Nanobody replacements against a Flavobacteriaceae DUF1508 domain-containing protein

The nanobody covered a surface of strands and loops on the DUF1508 domain-containing protein, where hydrophobic side chains lay among glycines, serines and a few charges. All structures and binding effects described here came from computational prediction, not laboratory measurement.

Target sequence: MIKIDKKKGGLFQFKLKSNNGRTLLKSIPFSSKEKLDNTLNDIKALKGAKAKLFERKTNTDGKFLVELKNSVGEIVGSSGLYSSEAGMENGILNITNSIELGIK

Starting nanobody: EVQLVESGGGVVQPGGSLRLSCAASGSLSSFLVLYWYRQAAGIERELIATISLGGSTEYVDSVKGRFTISRDNSENTMYLQMNSLRAEDTGLYYCAALRYAGMEFDLYWGQGTLVTVSS

Numbering runs sequentially along each chain, without an antibody scheme. Replaced residues always belong to the binder, and each variant was compared with its parent, the best design up to that point.

The first variant had asparagine in place of Thr50, which grazed target Ser31, and serine in place of CDR3 Tyr100, which lay against target Ile75 and hydrogen-bonded to Glu67 and Ser78. After these replacements, the binder likely bound far more loosely. No reliable pose emerged; serine may have been too short to reach tyrosine's partners.

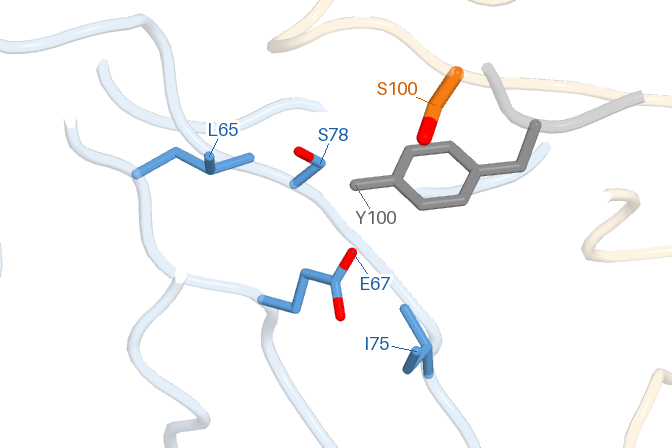
Serine in place of Tyr100 near target Glu67 and Ser78, with the old side chain gray, the new orange and target residues blue. Throughout, dashed lines are the polar contacts of just the one model drawn; the text counts only contacts that most of the models share.

Next came glutamine in place of Tyr100 and phenylalanine in place of Met103, which rested on target Gly80 and Leu81. Serine replaced Leu53 and asparagine replaced Asp106, neither a steady contact. Predicted binding was on par with the parent, which was retained. Gln100 kept only the hydrogen bond to target Ser78, and Phe103 met Ser79 and Gly80, suggesting that a ring at 100 was dispensable.

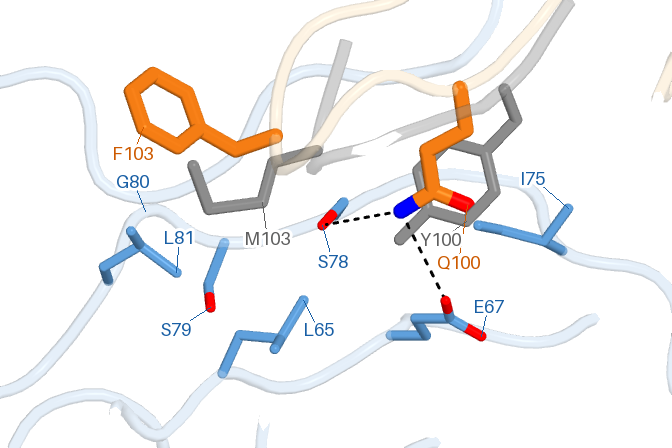
Phenylalanine at 103 and glutamine at 100, near target Ser78, Ser79 and Gly80.

Isoleucine in place of Leu98, which touched target Pro29, accompanied tyrosine in place of Phe105, which nestled among target Ser27, Ile28, Pro29, Ile75, Gly77 and Ser78. Carrying this CDR3 pair, the binder was predicted to attach far less firmly. Its placement was uncertain, but burying a hydroxyl in that largely nonpolar site may have been costly.

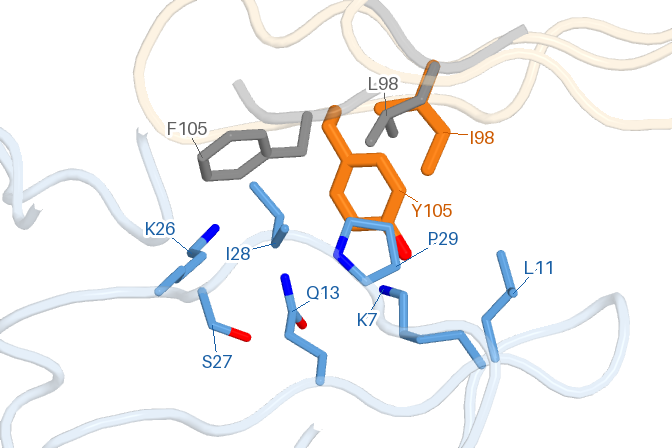
Tyrosine at 105 and isoleucine at 98, overlaid on the parent's pose near target Ile28 and Pro29.

Another variant put isoleucine in place of Tyr100 and tyrosine in place of CDR2 Glu58, which hydrogen-bonded to target Ser31 and formed a salt bridge with Lys35. Prediction placed it far below the parent, without a dependable pose. Losing polar partners at both sites was a plausible cause.

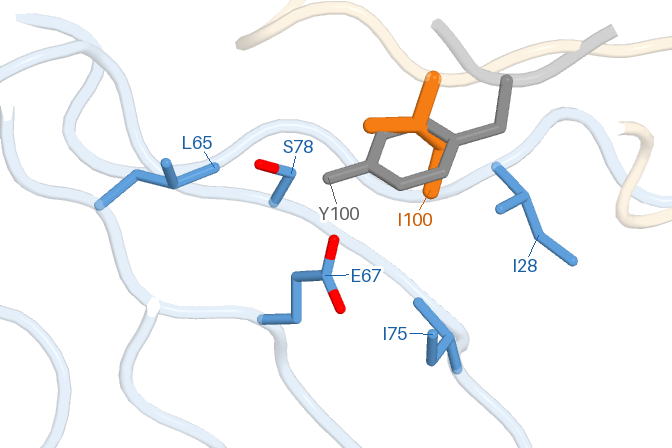
Isoleucine at 100, near target Glu67 and Ile75.

Arginine in place of CDR1 Tyr35, which leaned on target Leu11, came with glutamine for Glu58, histidine for Met103 and phenylalanine for Leu107, which brushed target Lys8 and Leu11. The modelled interaction was strongly disfavoured and its geometry unresolved. A charge beside target Leu11, or the missing charge opposite Lys35, could have contributed.

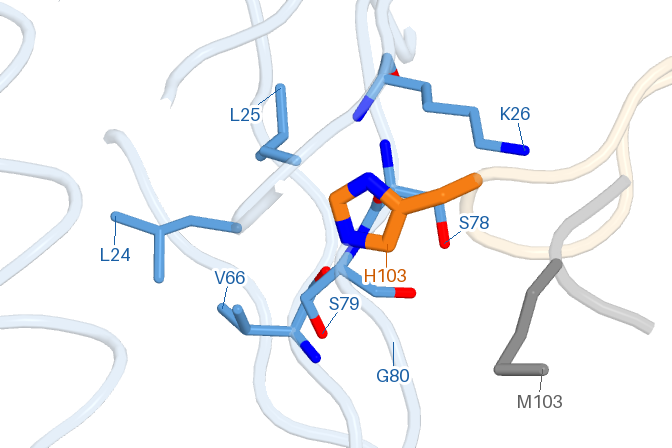
Histidine at 103, overlaid on the parent's pose near target Ser79 and Gly80.

Isoleucine in place of Leu98 and tyrosine in place of Phe105 returned, alongside valine for Leu32, which contacted target Ile75, and aspartate for Glu104, which skimmed target Lys26. The binder likely bound far more loosely and could not be placed reliably. Suspicion fell on the repeated pair, though neither member was tested alone.

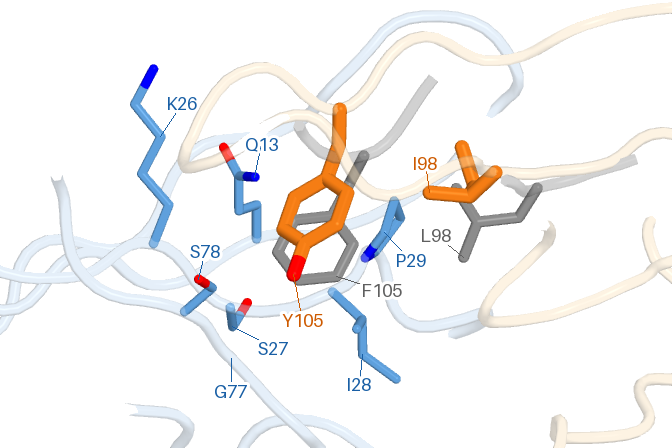
Tyrosine at 105 and isoleucine at 98, near target Pro29 and Gly77.

Lysine in place of Tyr100, beside target Glu67, was paired with phenylalanine in place of Met103, beside target Gly80 and Leu81. This variant was expected to bind more strongly and became the parent. Lys100 formed a salt bridge with target Glu67 while keeping the Ile75 contact and Ser78 hydrogen bond. Phe103 spread across target Thr23 to Lys26 and Ser78 to Gly80. Charge pairing, broader packing or both may have helped.

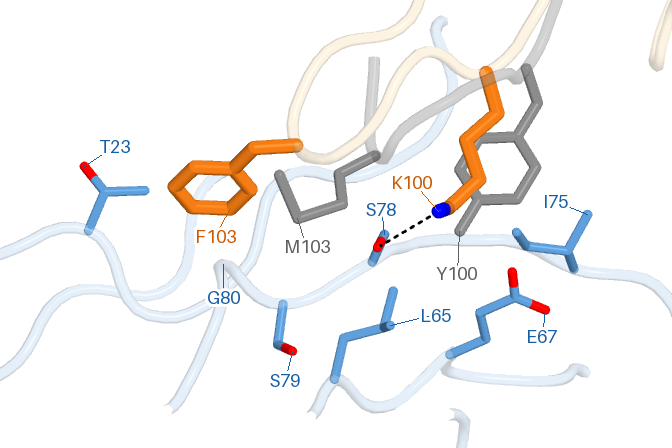
Phenylalanine at 103 and lysine at 100, near target Thr23, Glu67 and Ser78.

Leucine then went in place of the broadly packed Phe103, and threonine in place of Ser56, at the edge of target Glu74. The binder was predicted to attach about as firmly, and the parent stayed. Leu103 reached only target Gly80 and Leu81, and Lys100 left target Ile75, but binder Ser52 gained a hydrogen bond to Glu74. The ring's wider reach seemed unnecessary, or was compensated.

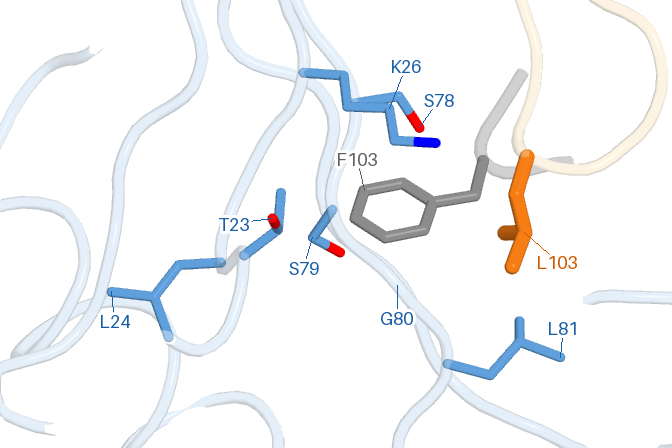
Leucine at 103, near target Gly80 and Leu81.

Methionine in place of both Tyr35 and Phe105 changed the rings on target Leu11 and Ile28. Glutamate also replaced Phe103, and tryptophan replaced Glu104, by then salt-bridged to target Lys26. The computed ranking fell far below the parent, with no trustworthy pose, perhaps because aromatic packing and a charge pair were removed together.

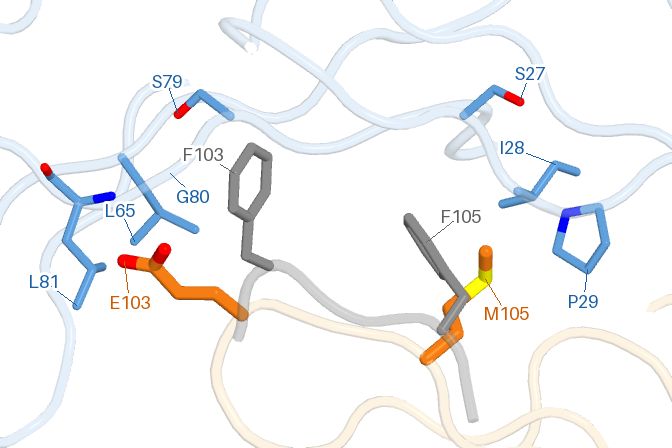
Methionine at 105 and glutamate at 103, overlaid on the parent's pose near target Ile28 and Gly80.

The next variant had tryptophan in place of the enclosed Phe105 and isoleucine in place of salt-bridging Lys100, plus methionine for Ser56 and proline for Gly102, which grazed target Glu74 and Ser78 respectively. Interaction was predicted to be strongly disfavoured. Pro102 gained packing on target Leu65, Gly80 and Leu81, but Trp105 held only Pro29 and the Glu67 bridge vanished. Binder Tyr37 and Glu58 lost hydrogen bonds, suggesting that the bigger ring might have shifted the interface.

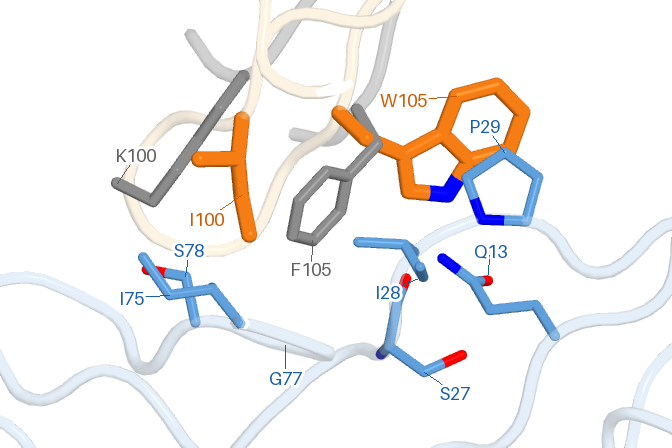
Tryptophan at 105 and isoleucine at 100, near target Pro29, Gly77 and Ser78.

Aspartate in place of Tyr35 and asparagine in place of Phe105 revisited the contacts with target Leu11 and Ile28. Afterwards the binder likely bound far more loosely. No convincing pose formed, and small polar groups presumably suited these hydrophobic patches poorly.

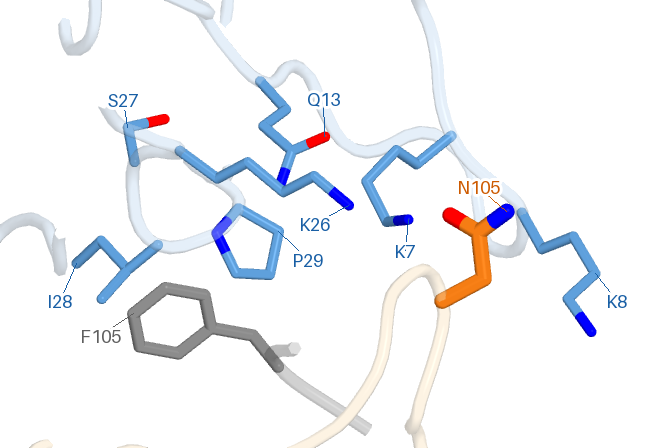
Asparagine at 105, overlaid on the parent's pose near target Ile28 and Pro29.

Phenylalanine in place of CDR2 Gly54, which brushed target Glu74, came with aspartate for Glu104, the partner of target Lys26. Isoleucine replaced Val33 and aspartate replaced Ala101, neither in steady contact. Predicted binding was stronger, and all four were carried forward. Phe54 covered target Gly73 and Glu74, Ile33 lightly met target Ile28 and Pro29, and Asp104 preserved the salt bridge. Added packing may have helped, though no replacement was isolated.

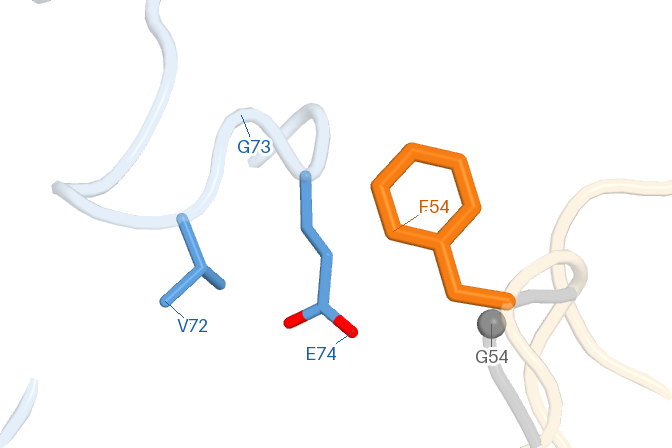
Phenylalanine at 54, near target Val72, Gly73 and Glu74.

Threonine went in place of Phe103, which lay between target Thr23 and Gly80, and glutamate in place of Ser30, which had no steady partner. The binder was predicted to attach more firmly and became the parent. Thr103 sat on target Ser79, Gly80 and Leu81, Glu30 stayed unengaged, and Lys100 lost packing on target Ser78 while keeping its hydrogen bond. These contacts did not explain the gain.

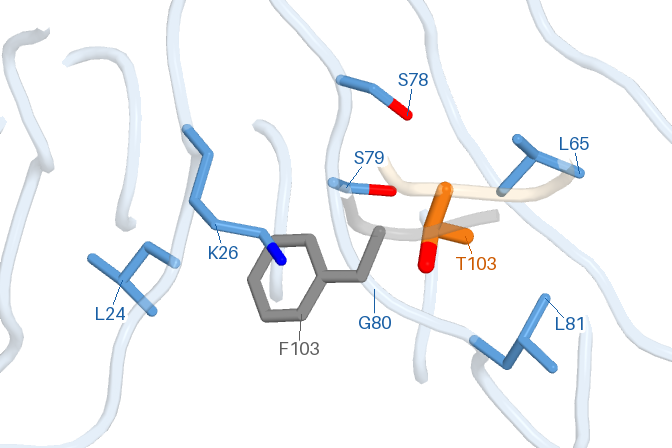
Threonine at 103, near target Ser79, Gly80 and Leu81.

Leucine in place of Glu58 and tyrosine in place of Lys100 changed the partners of target Lys35 and Glu67. Modelling put the variant far below the parent and left its pose uncertain. Removing both salt bridges was the likely cause; since tyrosine had fitted at 100 originally, Glu58 looked especially relevant.

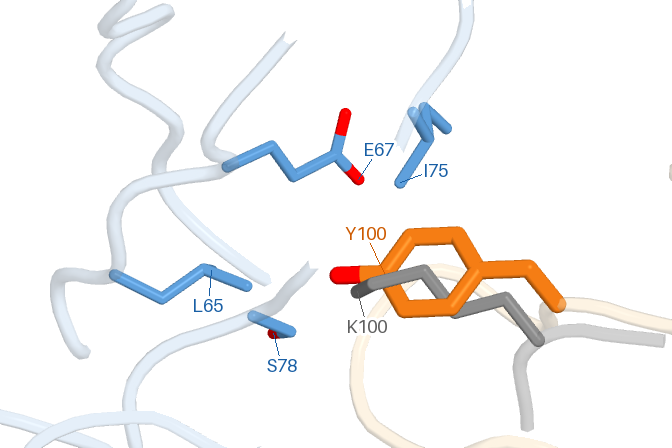
Tyrosine at 100, overlaid on the parent's pose near target Glu67.

Serine in place of Tyr35, on target Leu11, accompanied alanine in place of Ser52, now hydrogen-bonded to target Glu74. The computed interaction was strongly disfavoured. Both interactions disappeared, as did hydrogen bonds from binder Tyr37 to target Gly9 and binder Glu58 to target Ser31. The Tyr35 ring may have braced neighbouring contacts.

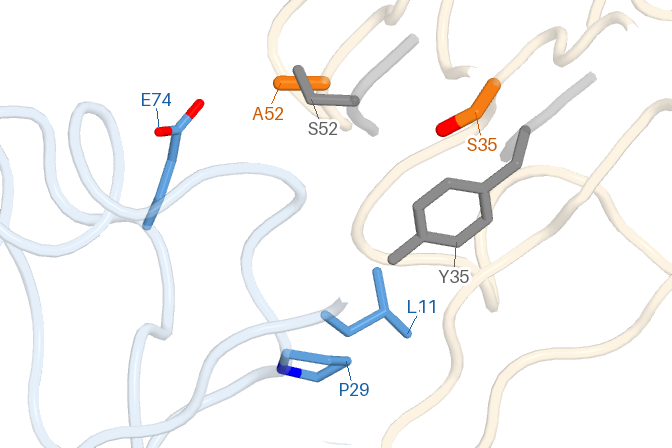
Alanine at 52 and serine at 35, near target Leu11 and Glu74.

Leucine in place of Lys100, glycine in place of Thr103 and threonine in place of Ser52 changed the partners of target Glu67, Gly80 and Glu74, while methionine replaced the unengaged Leu28. The binder likely bound far more loosely. Leu100 met only target Ile75, Gly103 merely skimmed target Lys26, and Thr52 had no steady partner. Lost polar bonds and loop packing probably added up.

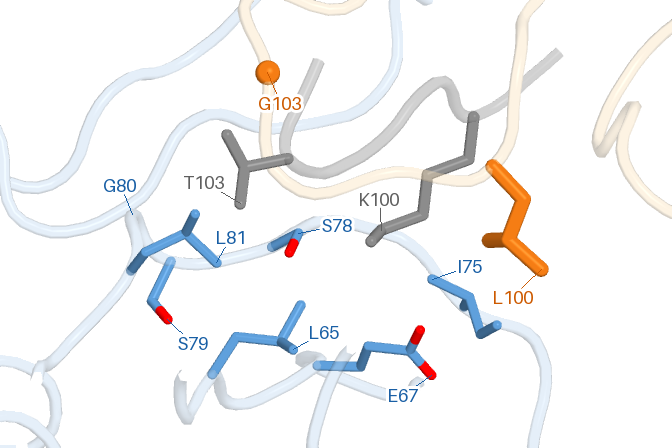
Glycine at 103 and leucine at 100, near target Ile75 and Gly80.

Proline went in place of Thr103, on the target's Gly80 loop. Threonine replaced Ser52 and glycine replaced Phe54, both partners of target Glu74, and valine replaced Leu107, near target Leu11. Expected binding was about level, and the parent was kept. Pro103 held target Gly80 and Leu81, while positions 52 and 54 disengaged and Glu58 lost its hydrogen bond. New packing of binder Trp109 against target Lys8 and Gly9 may have compensated.

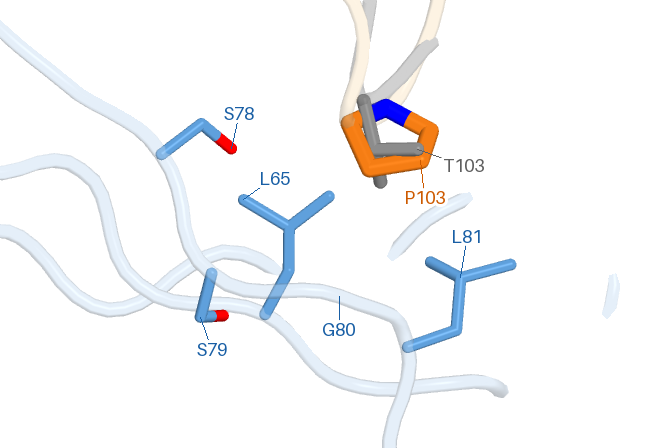
Proline at 103, near target Gly80 and Leu81.

Glycine in place of Phe54, tyrosine for Lys100, methionine for Thr103 and glutamate for Asp104 restored starting residues opposite target Glu74, Glu67, Gly80 and Lys26. The binder was predicted to attach far less firmly. Tyr100 regained its original contacts and Glu104 kept its bridge, but Met103 touched only target Leu81 and the Glu74 contacts disappeared. Losing the charge pair with target Glu67 plausibly contributed.

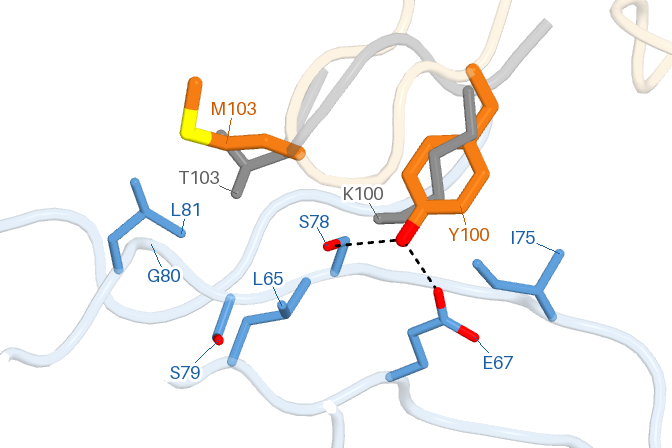
Tyrosine at 100 and methionine at 103, near target Glu67 and Leu81.

Tyrosine went in place of Ser52, Leu98 and Lys100, which engaged target Glu74, Ile28 with Pro29, and Glu67 respectively, and tryptophan replaced Asp104, opposite target Lys26. Prediction ranked this far below the parent, without a credible pose. Crowding and lost salt bridges were both possible reasons.

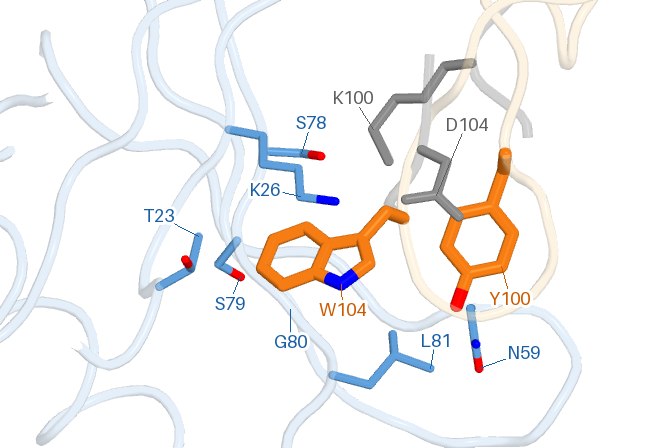
Tryptophan at 104 and tyrosine at 100, near target Lys26 and Ser78.

The best design carried Glu30, Ile33, Phe54, Lys100, Asp101, Thr103 and Asp104. It was predicted to bind far better than the start, with a confidently modelled interface.

Final sequence: EVQLVESGGGVVQPGGSLRLSCAASGSLSEFLILYWYRQAAGIERELIATISLFGSTEYVDSVKGRFTISRDNSENTMYLQMNSLRAEDTGLYYCAALRKDGTDFDLYWGQGTLVTVSS

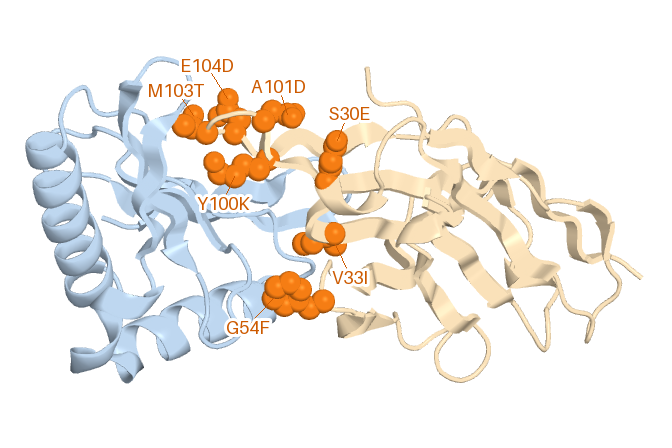
The final complex, with the target pale blue, the binder pale orange and side chains differing from the start as orange spheres.

The predictions favoured a hydrophobic centre, with binder Phe105 between target Ile28 and Ile75, Leu98 on target Ile28 and Pro29, and Tyr35 on target Leu11, while framework Tyr37 bonded to the target's Gly9 backbone. Around it they favoured complementary charges: binder Glu58, Lys100 and an acidic residue at 104, facing target Lys35, Glu67 and Lys26. Position 103 accepted several side chains that packed near target Gly80, with threonine in the best design, and the contacts of binder Ser52 and Phe54 appeared replaceable. Every variant that altered Tyr35, Glu58, Leu98 or Phe105, or removed Lys100 once present, was predicted to be far worse. Those changes always came with others, but they were the ones the predictions suggested avoiding, even when conservative.